# Design review: a minibinder for methyl-coenzyme M reductase I operon protein D

The target is methyl-coenzyme M reductase I operon protein D from Methanothermobacter thermautotrophicus. Its site is a face of beta strands and adjoining loops, where hydrophobic patches lie among polar and positively charged side chains.

Target sequence: MDVQIFPHRLLGADTTEKLLNRLEDISGVKRMVIHGQRLPPEDHPDRRIISVKGHEFELQVKTGRVLLEIEDEDTIADIKRVCEDLLPFGYDVTPGKYIRTQKTVTDEIKYGEDLDKVPEELIGLTDQNARLSERATIIKRKKEH

Starting binder, 85 residues: QLERLVRRIRRRIFEEIKRRFPELNLEPPDGGLDMEIEISLVDGRLLVQVYADNVAVNGFQEPGESIDAYADRVIELLVARLEAQ

Co-folded model of the target and the binder:
Amino acid sequence: MDVQIFPHRLLGADTTEKLLNRLEDISGVKRMVIHGQRLPPEDHPDRRIISVKGHEFELQVKTGRVLLEIEDEDTIADIKRVCEDLLPFGYDVTPGKYIRTQKTVTDEIKYGEDLDKVPEELIGLTDQNARLSERATIIKRKKEH
Amino acid sequence: QLERLVRRIRRRIFEEIKRRFPELNLEPPDGGLDMEIEISLVDGRLLVQVYADNVAVNGFQEPGESIDAYADRVIELLVARLEAQ
Repeated sequence: MDVQIFPHRLLGADTTEKLLNRLEDISGVKRMVIHGQRLPPEDHPDRRIISVKGHEFELQVKTGRVLLEIEDEDTIADIKRVCEDLLPFGYDVTPGKYIRTQKTVTDEIKYGEDLDKVPEELIGLTDQNARLSERATIIKRKKEH
Repeated sequence: QLERLVRRIRRRIFEEIKRRFPELNLEPPDGGLDMEIEISLVDGRLLVQVYADNVAVNGFQEPGESIDAYADRVIELLVARLEAQ
């Protein structure tokens, strides 16, 4: 079964890294996917390498939601404890079917030729409904520059 | 089609937030309030996620809820969180 963590604020790289590492320590958490506001391809200060249990990847979003594949409902309590520690501004945890198990067109766009080399736990990190989610950010950010 | 529904929801949310919070500078072409609306389809249900001014809201469409009623409910949740900060 899947669970969505929805923080009431967008997460920066430091909080994302802490959150993912804490969630990886939960034995019932099988897979983690992040979705959020896409960062520009280059030059954005939040576009940095993070490490989750020794596995590094470059963040391409400010985290707006974290999708988890979990073993069962008993795992939800552990997830909420982590969120209570790290997300004081509020969060929602909602069960549902969020994660796809197959590579998507969005994954092909993101990874290109390297798609078959991507660790399985990273597949689907982009929202597969990106076309339906209006991939372009609708509102221009004031802090550009 | 689904793309048309998504555009309708986005426009309704953006226009109403601009109307209710004119002080938040929601001018789309040249700057304004930093607002992002993401809409996805999860298990056959619409899911709307909105970020504005450091707050965020999230909501599924309810069974039988019209697109307009859904957008309005998301708007009211966002307004409540904006006013609470």

On the binder's first strand, Glu36 rests against target Gln37, Glu38 forms a salt bridge with target Arg65, and Val42 meets target Tyr98. Binder Gln49, Ala56 and Asn58, on the second and third strands, gather around target Phe6, while binder Tyr51 covers target Leu10 and Gly64. From the binder's second helix, Arg81 hydrogen-bonds to target His8.

Every structure and binding outcome here is a computed prediction, with no measured affinity behind it. Each candidate makes substitutions in the best binder so far, called the template.

## 1. Positions 7 and 54

Changing arginine 7 to lysine in the first helix and asparagine 54 to tyrosine in a loop leaves predicted binding about the same. Position 7 has no stable target contact either way. Binder Asn54 only grazes target Arg9, whereas Tyr54, in a shifted pose, hydrogen-bonds to target Leu10. That bond joins the two backbones, so it need not depend on the ring. The starting design remains the template.

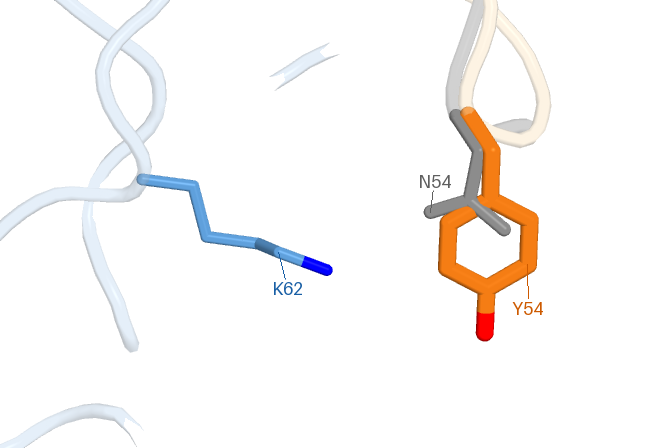
Asparagine 54 to tyrosine near target Lys62, with the old binder laid onto the new pose, the old side chain gray, the new one orange and the target blue. In every panel, a dashed line is a polar contact in that particular model; only those that persist from model to model count as bonds in the text.

## 2. Position 49

The substitution of glutamine 49 to serine is predicted to be harmless, but brings no gain and is not kept. Binder Gln49 lies against target Phe6 and Arg65. Serine has less reach, but this candidate's placement is too uncertain to show which contacts survive.

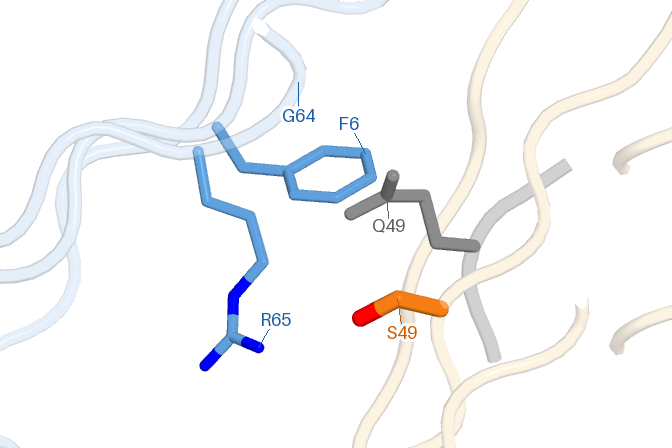
Glutamine 49 to serine, with target Phe6, Gly64 and Arg65.

## 3. Position 10

With arginine 10 to tyrosine, in the first helix, predicted binding is weaker and the template stands. Binder Arg10 has no persistent target contact, and the candidate has no reliable pose, so the contacts do not explain the loss.

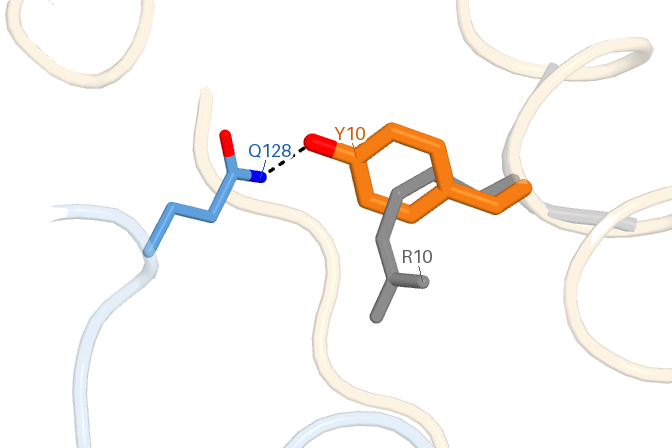
Arginine 10 to tyrosine, overlaid near target Gln128.

## 4. Position 58

Changing asparagine 58 to tyrosine is predicted to be harmful and is not adopted. Binder Asn58 hydrogen-bonds to target Gln4 and touches target Phe6. A bulky ring may fit poorly where the small amide sits, though no dependable pose is available to check this.

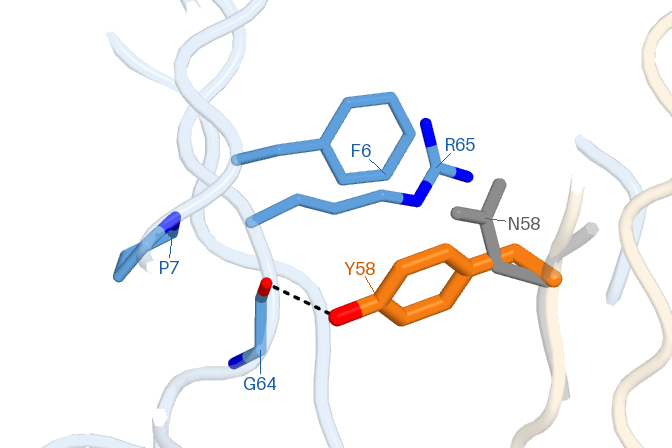
Asparagine 58 to tyrosine among target Phe6, Pro7, Gly64 and Arg65.

## 5. Position 41

Predicted binding is slightly stronger with leucine 41 to glutamate, on the first strand. Neither side chain steadily contacts the target. The pose shifts and binder Asp43 stops packing against target Lys97, which offers no clear reason for the gain. This candidate becomes the template, carrying Glu41 forward.

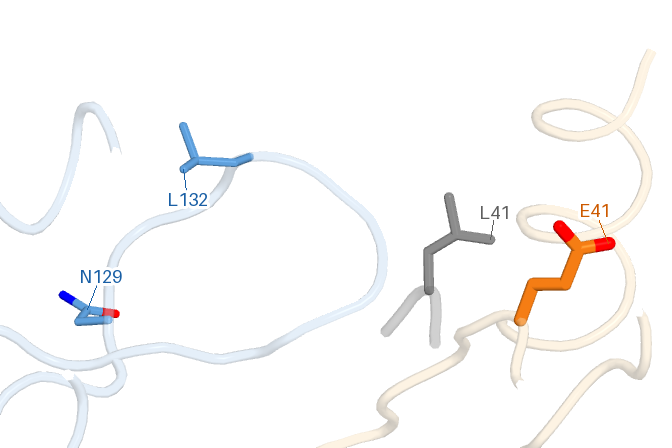
Leucine 41 to glutamate, with target Asn129 and Leu132.

## 6. Positions 33 and 54

Two loop substitutions, leucine 33 to tyrosine and asparagine 54 to glycine, are together predicted to be harmless. Binder Leu33 only brushes target Gln37; Tyr33 makes a backbone hydrogen bond to it and lies across target Leu39, Pro40 and Pro41. In the current template, binder Asn54 bonds to target Leu10 and Lys62, and glycine retains just the backbone bond to the former. Gains and losses may cancel, and the template is unchanged.

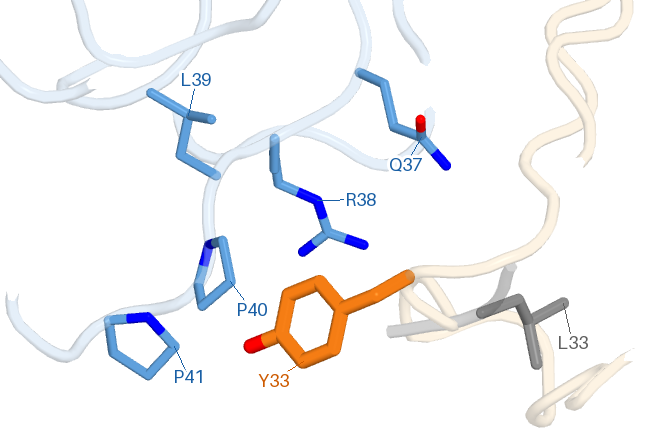
Leucine 33 to tyrosine, overlaid beside the target stretch from Gln37 to Pro41.

## 7. Positions 30, 32 and 40

This candidate combines aspartate 30 to tryptophan, glycine 32 to tyrosine and serine 40 to lysine, and its predicted binding is weaker. Of the original binder residues, only Gly32 has even a marginal contact, with target Arg38. Two large rings could distort the binder loop, but the new pose is unreliable and no single substitution can be blamed. None is kept.

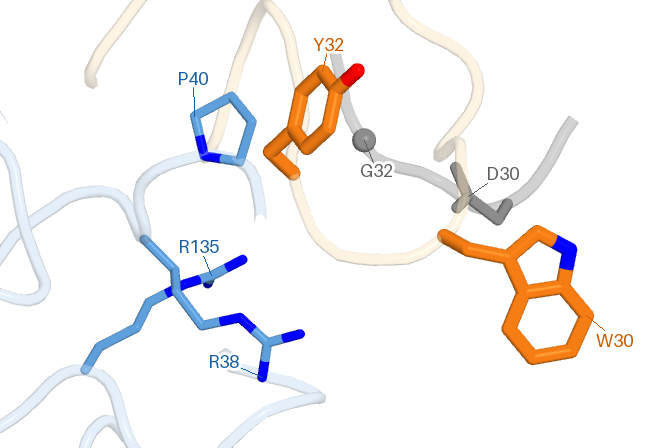
Glycine 32 to tyrosine and aspartate 30 to tryptophan, with target Arg38, Pro40 and Arg135.

## 8. Positions 30, 35 and 81

Together, aspartate 30 to tyrosine, methionine 35 to leucine and arginine 81 to histidine are predicted to be harmful. Binder Tyr30 gains packing against target Arg38, while position 35 loses only a faint contact. The shorter binder His81 gives up arginine's hydrogen bond and packing with target His8, and in the shifted pose binder Ala56 loses its backbone bond to the same residue. Loosening this edge plausibly outweighs the gains. The template stays.

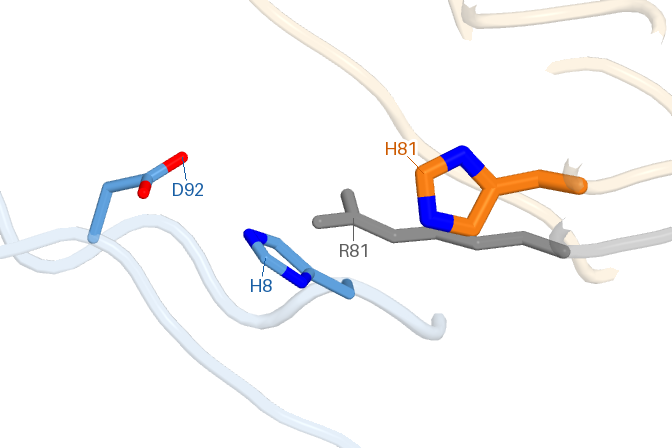
Arginine 81 to histidine near target His8 and Asp92.

## 9. Position 31

Changing glycine 31 to asparagine makes little difference to predicted binding. This loop position has no lasting target contact in either form. The pose moves and the binder's first helix meets target Val105 and Ile109, without evident benefit, so the candidate is set aside.

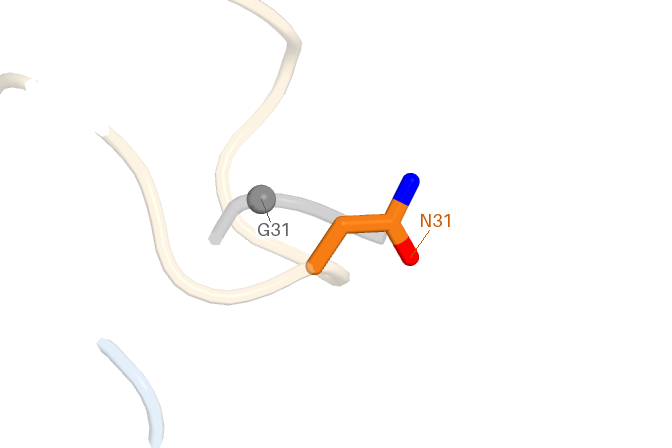
Glycine 31 to asparagine in overlay, with no target residue close enough to draw.

## 10. Positions 31, 33 and 49

The combination of glycine 31 to asparagine, leucine 33 to tyrosine and glutamine 49 to asparagine is predicted to be slightly helpful. Binder Asn31 hardly reaches the target, but Tyr33 adds a backbone hydrogen bond to target Gln37 and packs along target Arg38, Leu39 and Pro40. Binder Glu36 also gains a salt bridge with target Arg38.

Binder Asn49 keeps the packing against target Phe6 and Arg65, though not the hydrogen bonds that Gln49 makes in the template to target Gln4 and Arg65. A better-seated loop may more than repay that loss, but the credit belongs to the set. All three enter the template.

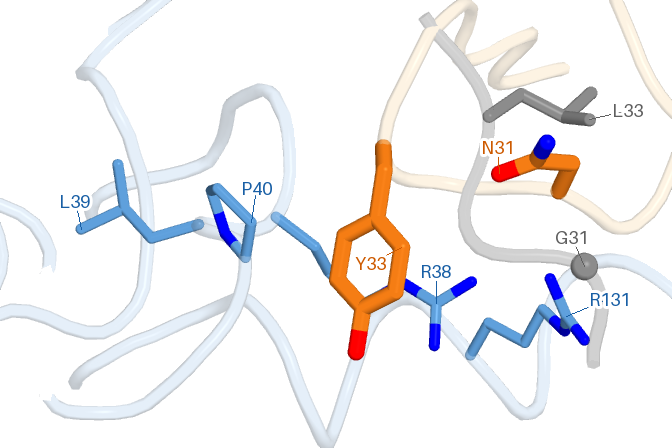
Leucine 33 to tyrosine and glycine 31 to asparagine, overlaid near target Arg38, Leu39, Pro40 and Arg131.

## 11. Position 38

Predicted binding is weaker after changing glutamate 38 to asparagine. In the template, binder Glu38 forms salt bridges with target Arg65 and Arg135; the shorter, neutral Asn38 merely rests against target Ser133. The bridge from binder Glu36 to target Arg38 also disappears. Lost charge pairing is the likely cause, and glutamate stays.

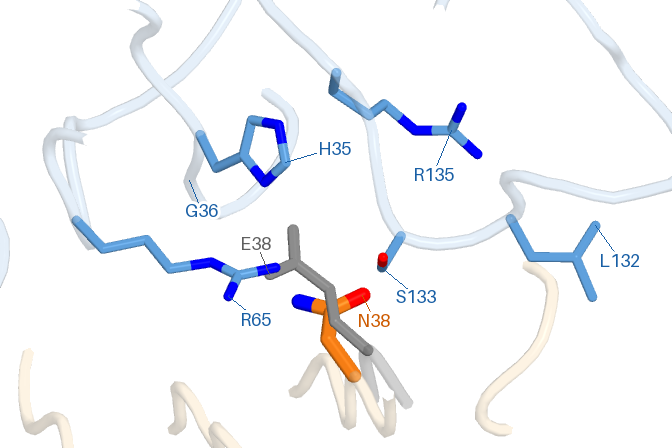
Glutamate 38 to asparagine, with target His35, Arg65, Ser133 and Arg135.

## 12. Positions 5 and 36

Pairing leucine 5 to alanine with glutamate 36 to leucine is predicted to be harmful. Binder Glu36 packs against target Gln37 and Arg38 and pairs with the charges of target Arg38 and Arg135, whereas Leu36 only skims the surface. Position 5 has no steady target contact, but alanine could weaken the first helix's packing within the binder. Either substitution may contribute, and neither is retained.

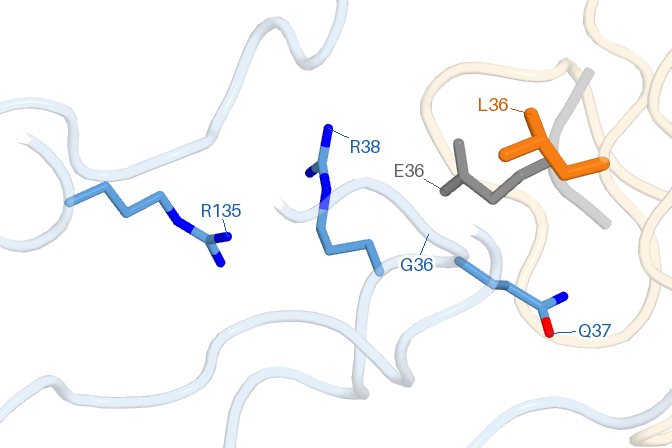
Glutamate 36 to leucine beside target Gly36, Gln37, Arg38 and Arg135.

## 13. Positions 39 and 49

With isoleucine 39 to histidine and asparagine 49 to histidine, both on strands, predicted binding is weaker. Unlike isoleucine, binder His39 engages target Asn129, and His49 adds hydrogen bonds to target Gln4 and Arg65. However, bonds involving backbone atoms vanish between binder Asp34, Asp43 and Asn54 and target Gln37, Lys97 and Leu10, respectively. The local gains may come at the expense of the wider fit. The template holds.

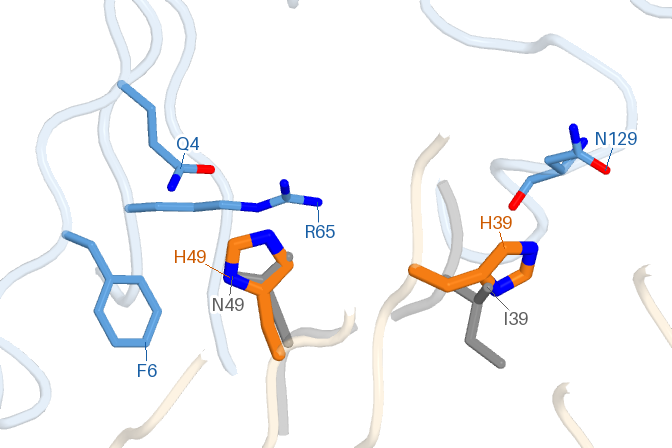
Asparagine 49 to histidine and isoleucine 39 to histidine, with target Gln4, Phe6, Arg65 and Asn129.

## 14. Positions 7 and 47

Changing arginine 7 to tyrosine and leucine 47 to serine is predicted to be harmless. Position 7 still lacks a stable contact, and on the binder's second strand Ser47 loses leucine's packing against target Tyr98. That packing may be dispensable, or offset by a new salt bridge from binder Glu3 to target Arg131. Neither substitution is carried forward.

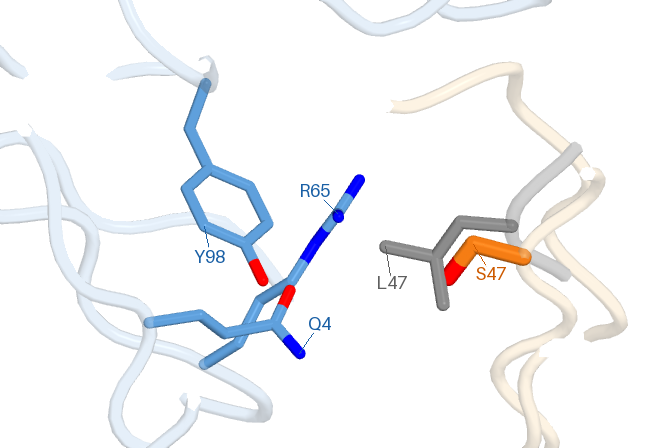
Leucine 47 to serine near target Gln4, Arg65 and Tyr98.

## 15. Positions 38 and 54

Glutamate 38 to lysine, made alongside asparagine 54 to glycine, weakens predicted binding. The candidate has no trustworthy pose, but lysine puts a positive charge where binder Glu38 pairs with target Arg65 and Arg135, so repulsion is plausible. Glycine also removes the side chain that bonds to target Lys62, and the effects cannot be separated. The template is retained.

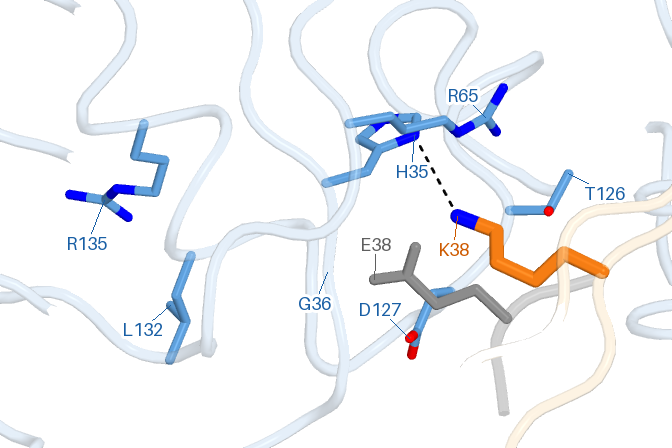
Glutamate 38 to lysine among target His35, Arg65, Asp127 and Arg135.

## 16. Positions 54 and 58

With asparagine 54 to glycine and asparagine 58 to glutamine, predicted binding is far stronger. In the template, binder Asn58 touches target Phe6 but no longer bonds to target Gln4. Glutamine, one methylene longer, makes both contacts. Binder Gly54 gives up the hydrogen bonds to target Leu10 and Lys62.

Elsewhere, binder Ala56 settles against target Leu10, binder Glu38 bonds to target His35, and binder Arg81 bonds to the backbone of target His8. Extra reach and a more flexible loop may together seat the strands better, although neither substitution is tested alone. Both join the template.

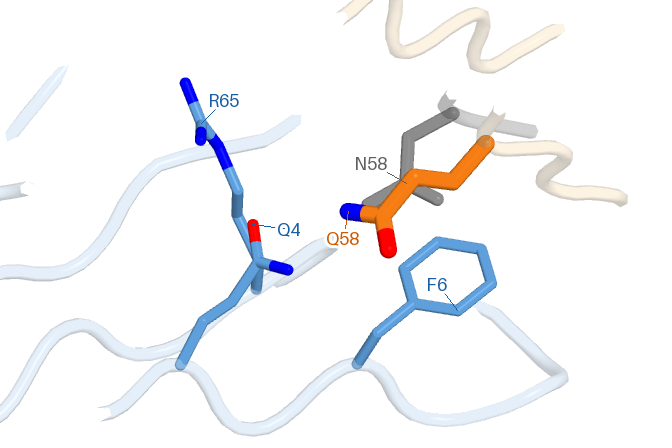
Asparagine 58 to glutamine, with target Gln4, Phe6 and Arg65.

## 17. Position 40

The substitution of serine 40 to glycine is predicted to be harmful. Binder Ser40 only grazes target Arg65, and Gly40 is just as marginal against target Thr126. Yet binder Tyr51 loses its packing with target Leu10, and binder Arg81 its bond to the backbone of target His8. Glycine favors strands poorly, so it may loosen the sheet that supports the interface. Serine stays.

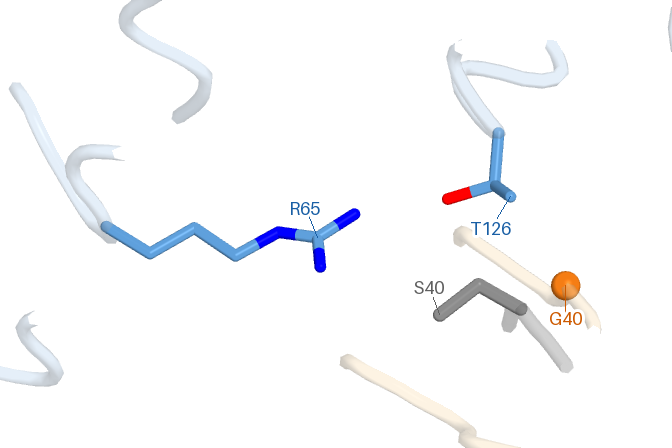
Serine 40 to glycine near target Arg65 and Thr126.

## 18. Positions 36 and 57

Predicted binding is essentially unchanged by glutamate 36 to leucine with valine 57 to alanine. Binder Leu36 keeps the packing against target Gln37 but forfeits the salt bridges to target Arg38 and Arg135, while position 57 stays at the fringe of target Phe6. The pose shifts, bringing the binder's first helix against target Asn129, perhaps in compensation. Those bridges therefore seem replaceable in some settings, though the template does not change.

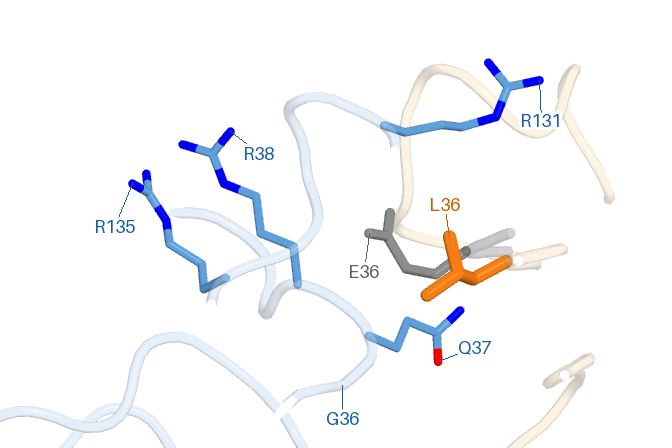
Glutamate 36 to leucine, with target Gln37, Arg38, Arg131 and Arg135.

## 19. Positions 47 and 51

On the second strand, leucine 47 to tryptophan and tyrosine 51 to threonine are jointly predicted to be harmful. Binder Trp47 packs against target Phe6 and Arg65, where leucine makes only glancing contacts. Binder Tyr51 spans target Leu10, Gly36, Gln37 and Gly64, but threonine reaches only the first. Losing the ring's coverage may be costly, or tryptophan's bulk may drive the accompanying pose shift. Neither is kept.

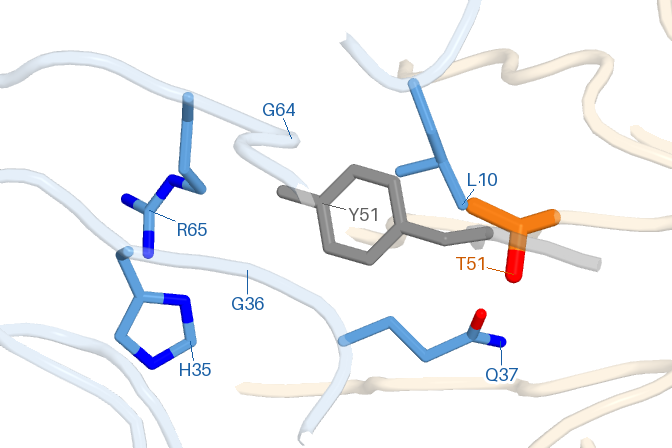
Tyrosine 51 to threonine beside target Leu10, Gly36, Gln37 and Gly64.

## The resulting design

The best design is candidate 16, which carries glycine 31 to asparagine, leucine 33 to tyrosine, leucine 41 to glutamate, glutamine 49 to asparagine, asparagine 54 to glycine and asparagine 58 to glutamine. Its predicted binding is far stronger than that of the starting design, with moderate confidence in the modelled interface.

Final binder sequence: QLERLVRRIRRRIFEEIKRRFPELNLEPPDNGYDMEIEISEVDGRLLVNVYADGVAVQGFQEPGESIDAYADRVIELLVARLEAQ

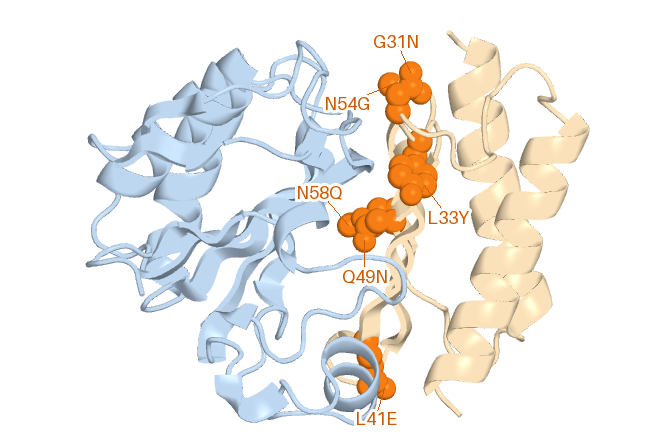
The final complex, with the target pale blue, the binder pale orange and side chains that differ from the start shown as orange spheres.

## What this target wants from a binder

The predictions favor an acidic first strand facing the target's arginines. Binder Glu38, paired with target Arg65 and hydrogen-bonded to target His35, is the clearest case, since changing it alone to asparagine weakens predicted binding. Binder Glu36 suits target Arg38 and Arg135, but leucine is tolerated there in one combination.

They also favor broad aromatic side chains at binder positions 33 and 51, lying along the target stretch from Gly36 to Arg38. Around target Phe6, the preferred arrangement has a small Ala56 and a Gln58 long enough to reach target Gln4, together with Gly54 in the nearby binder loop. These preferences rest on combined substitutions and modelled contacts. Binder position 49 accepts modest polar side chains, while binder Val42 against target Tyr98 and binder Arg81 against target His8 hold the edges.

The predictions argue against removing or reversing the charge at binder position 38, and against glycine at 40 or tyrosine at 10 or 58. Shortening binder Tyr51 or Arg81 is also suspect, as are new contacts that come at the cost of backbone hydrogen bonds elsewhere in the interface.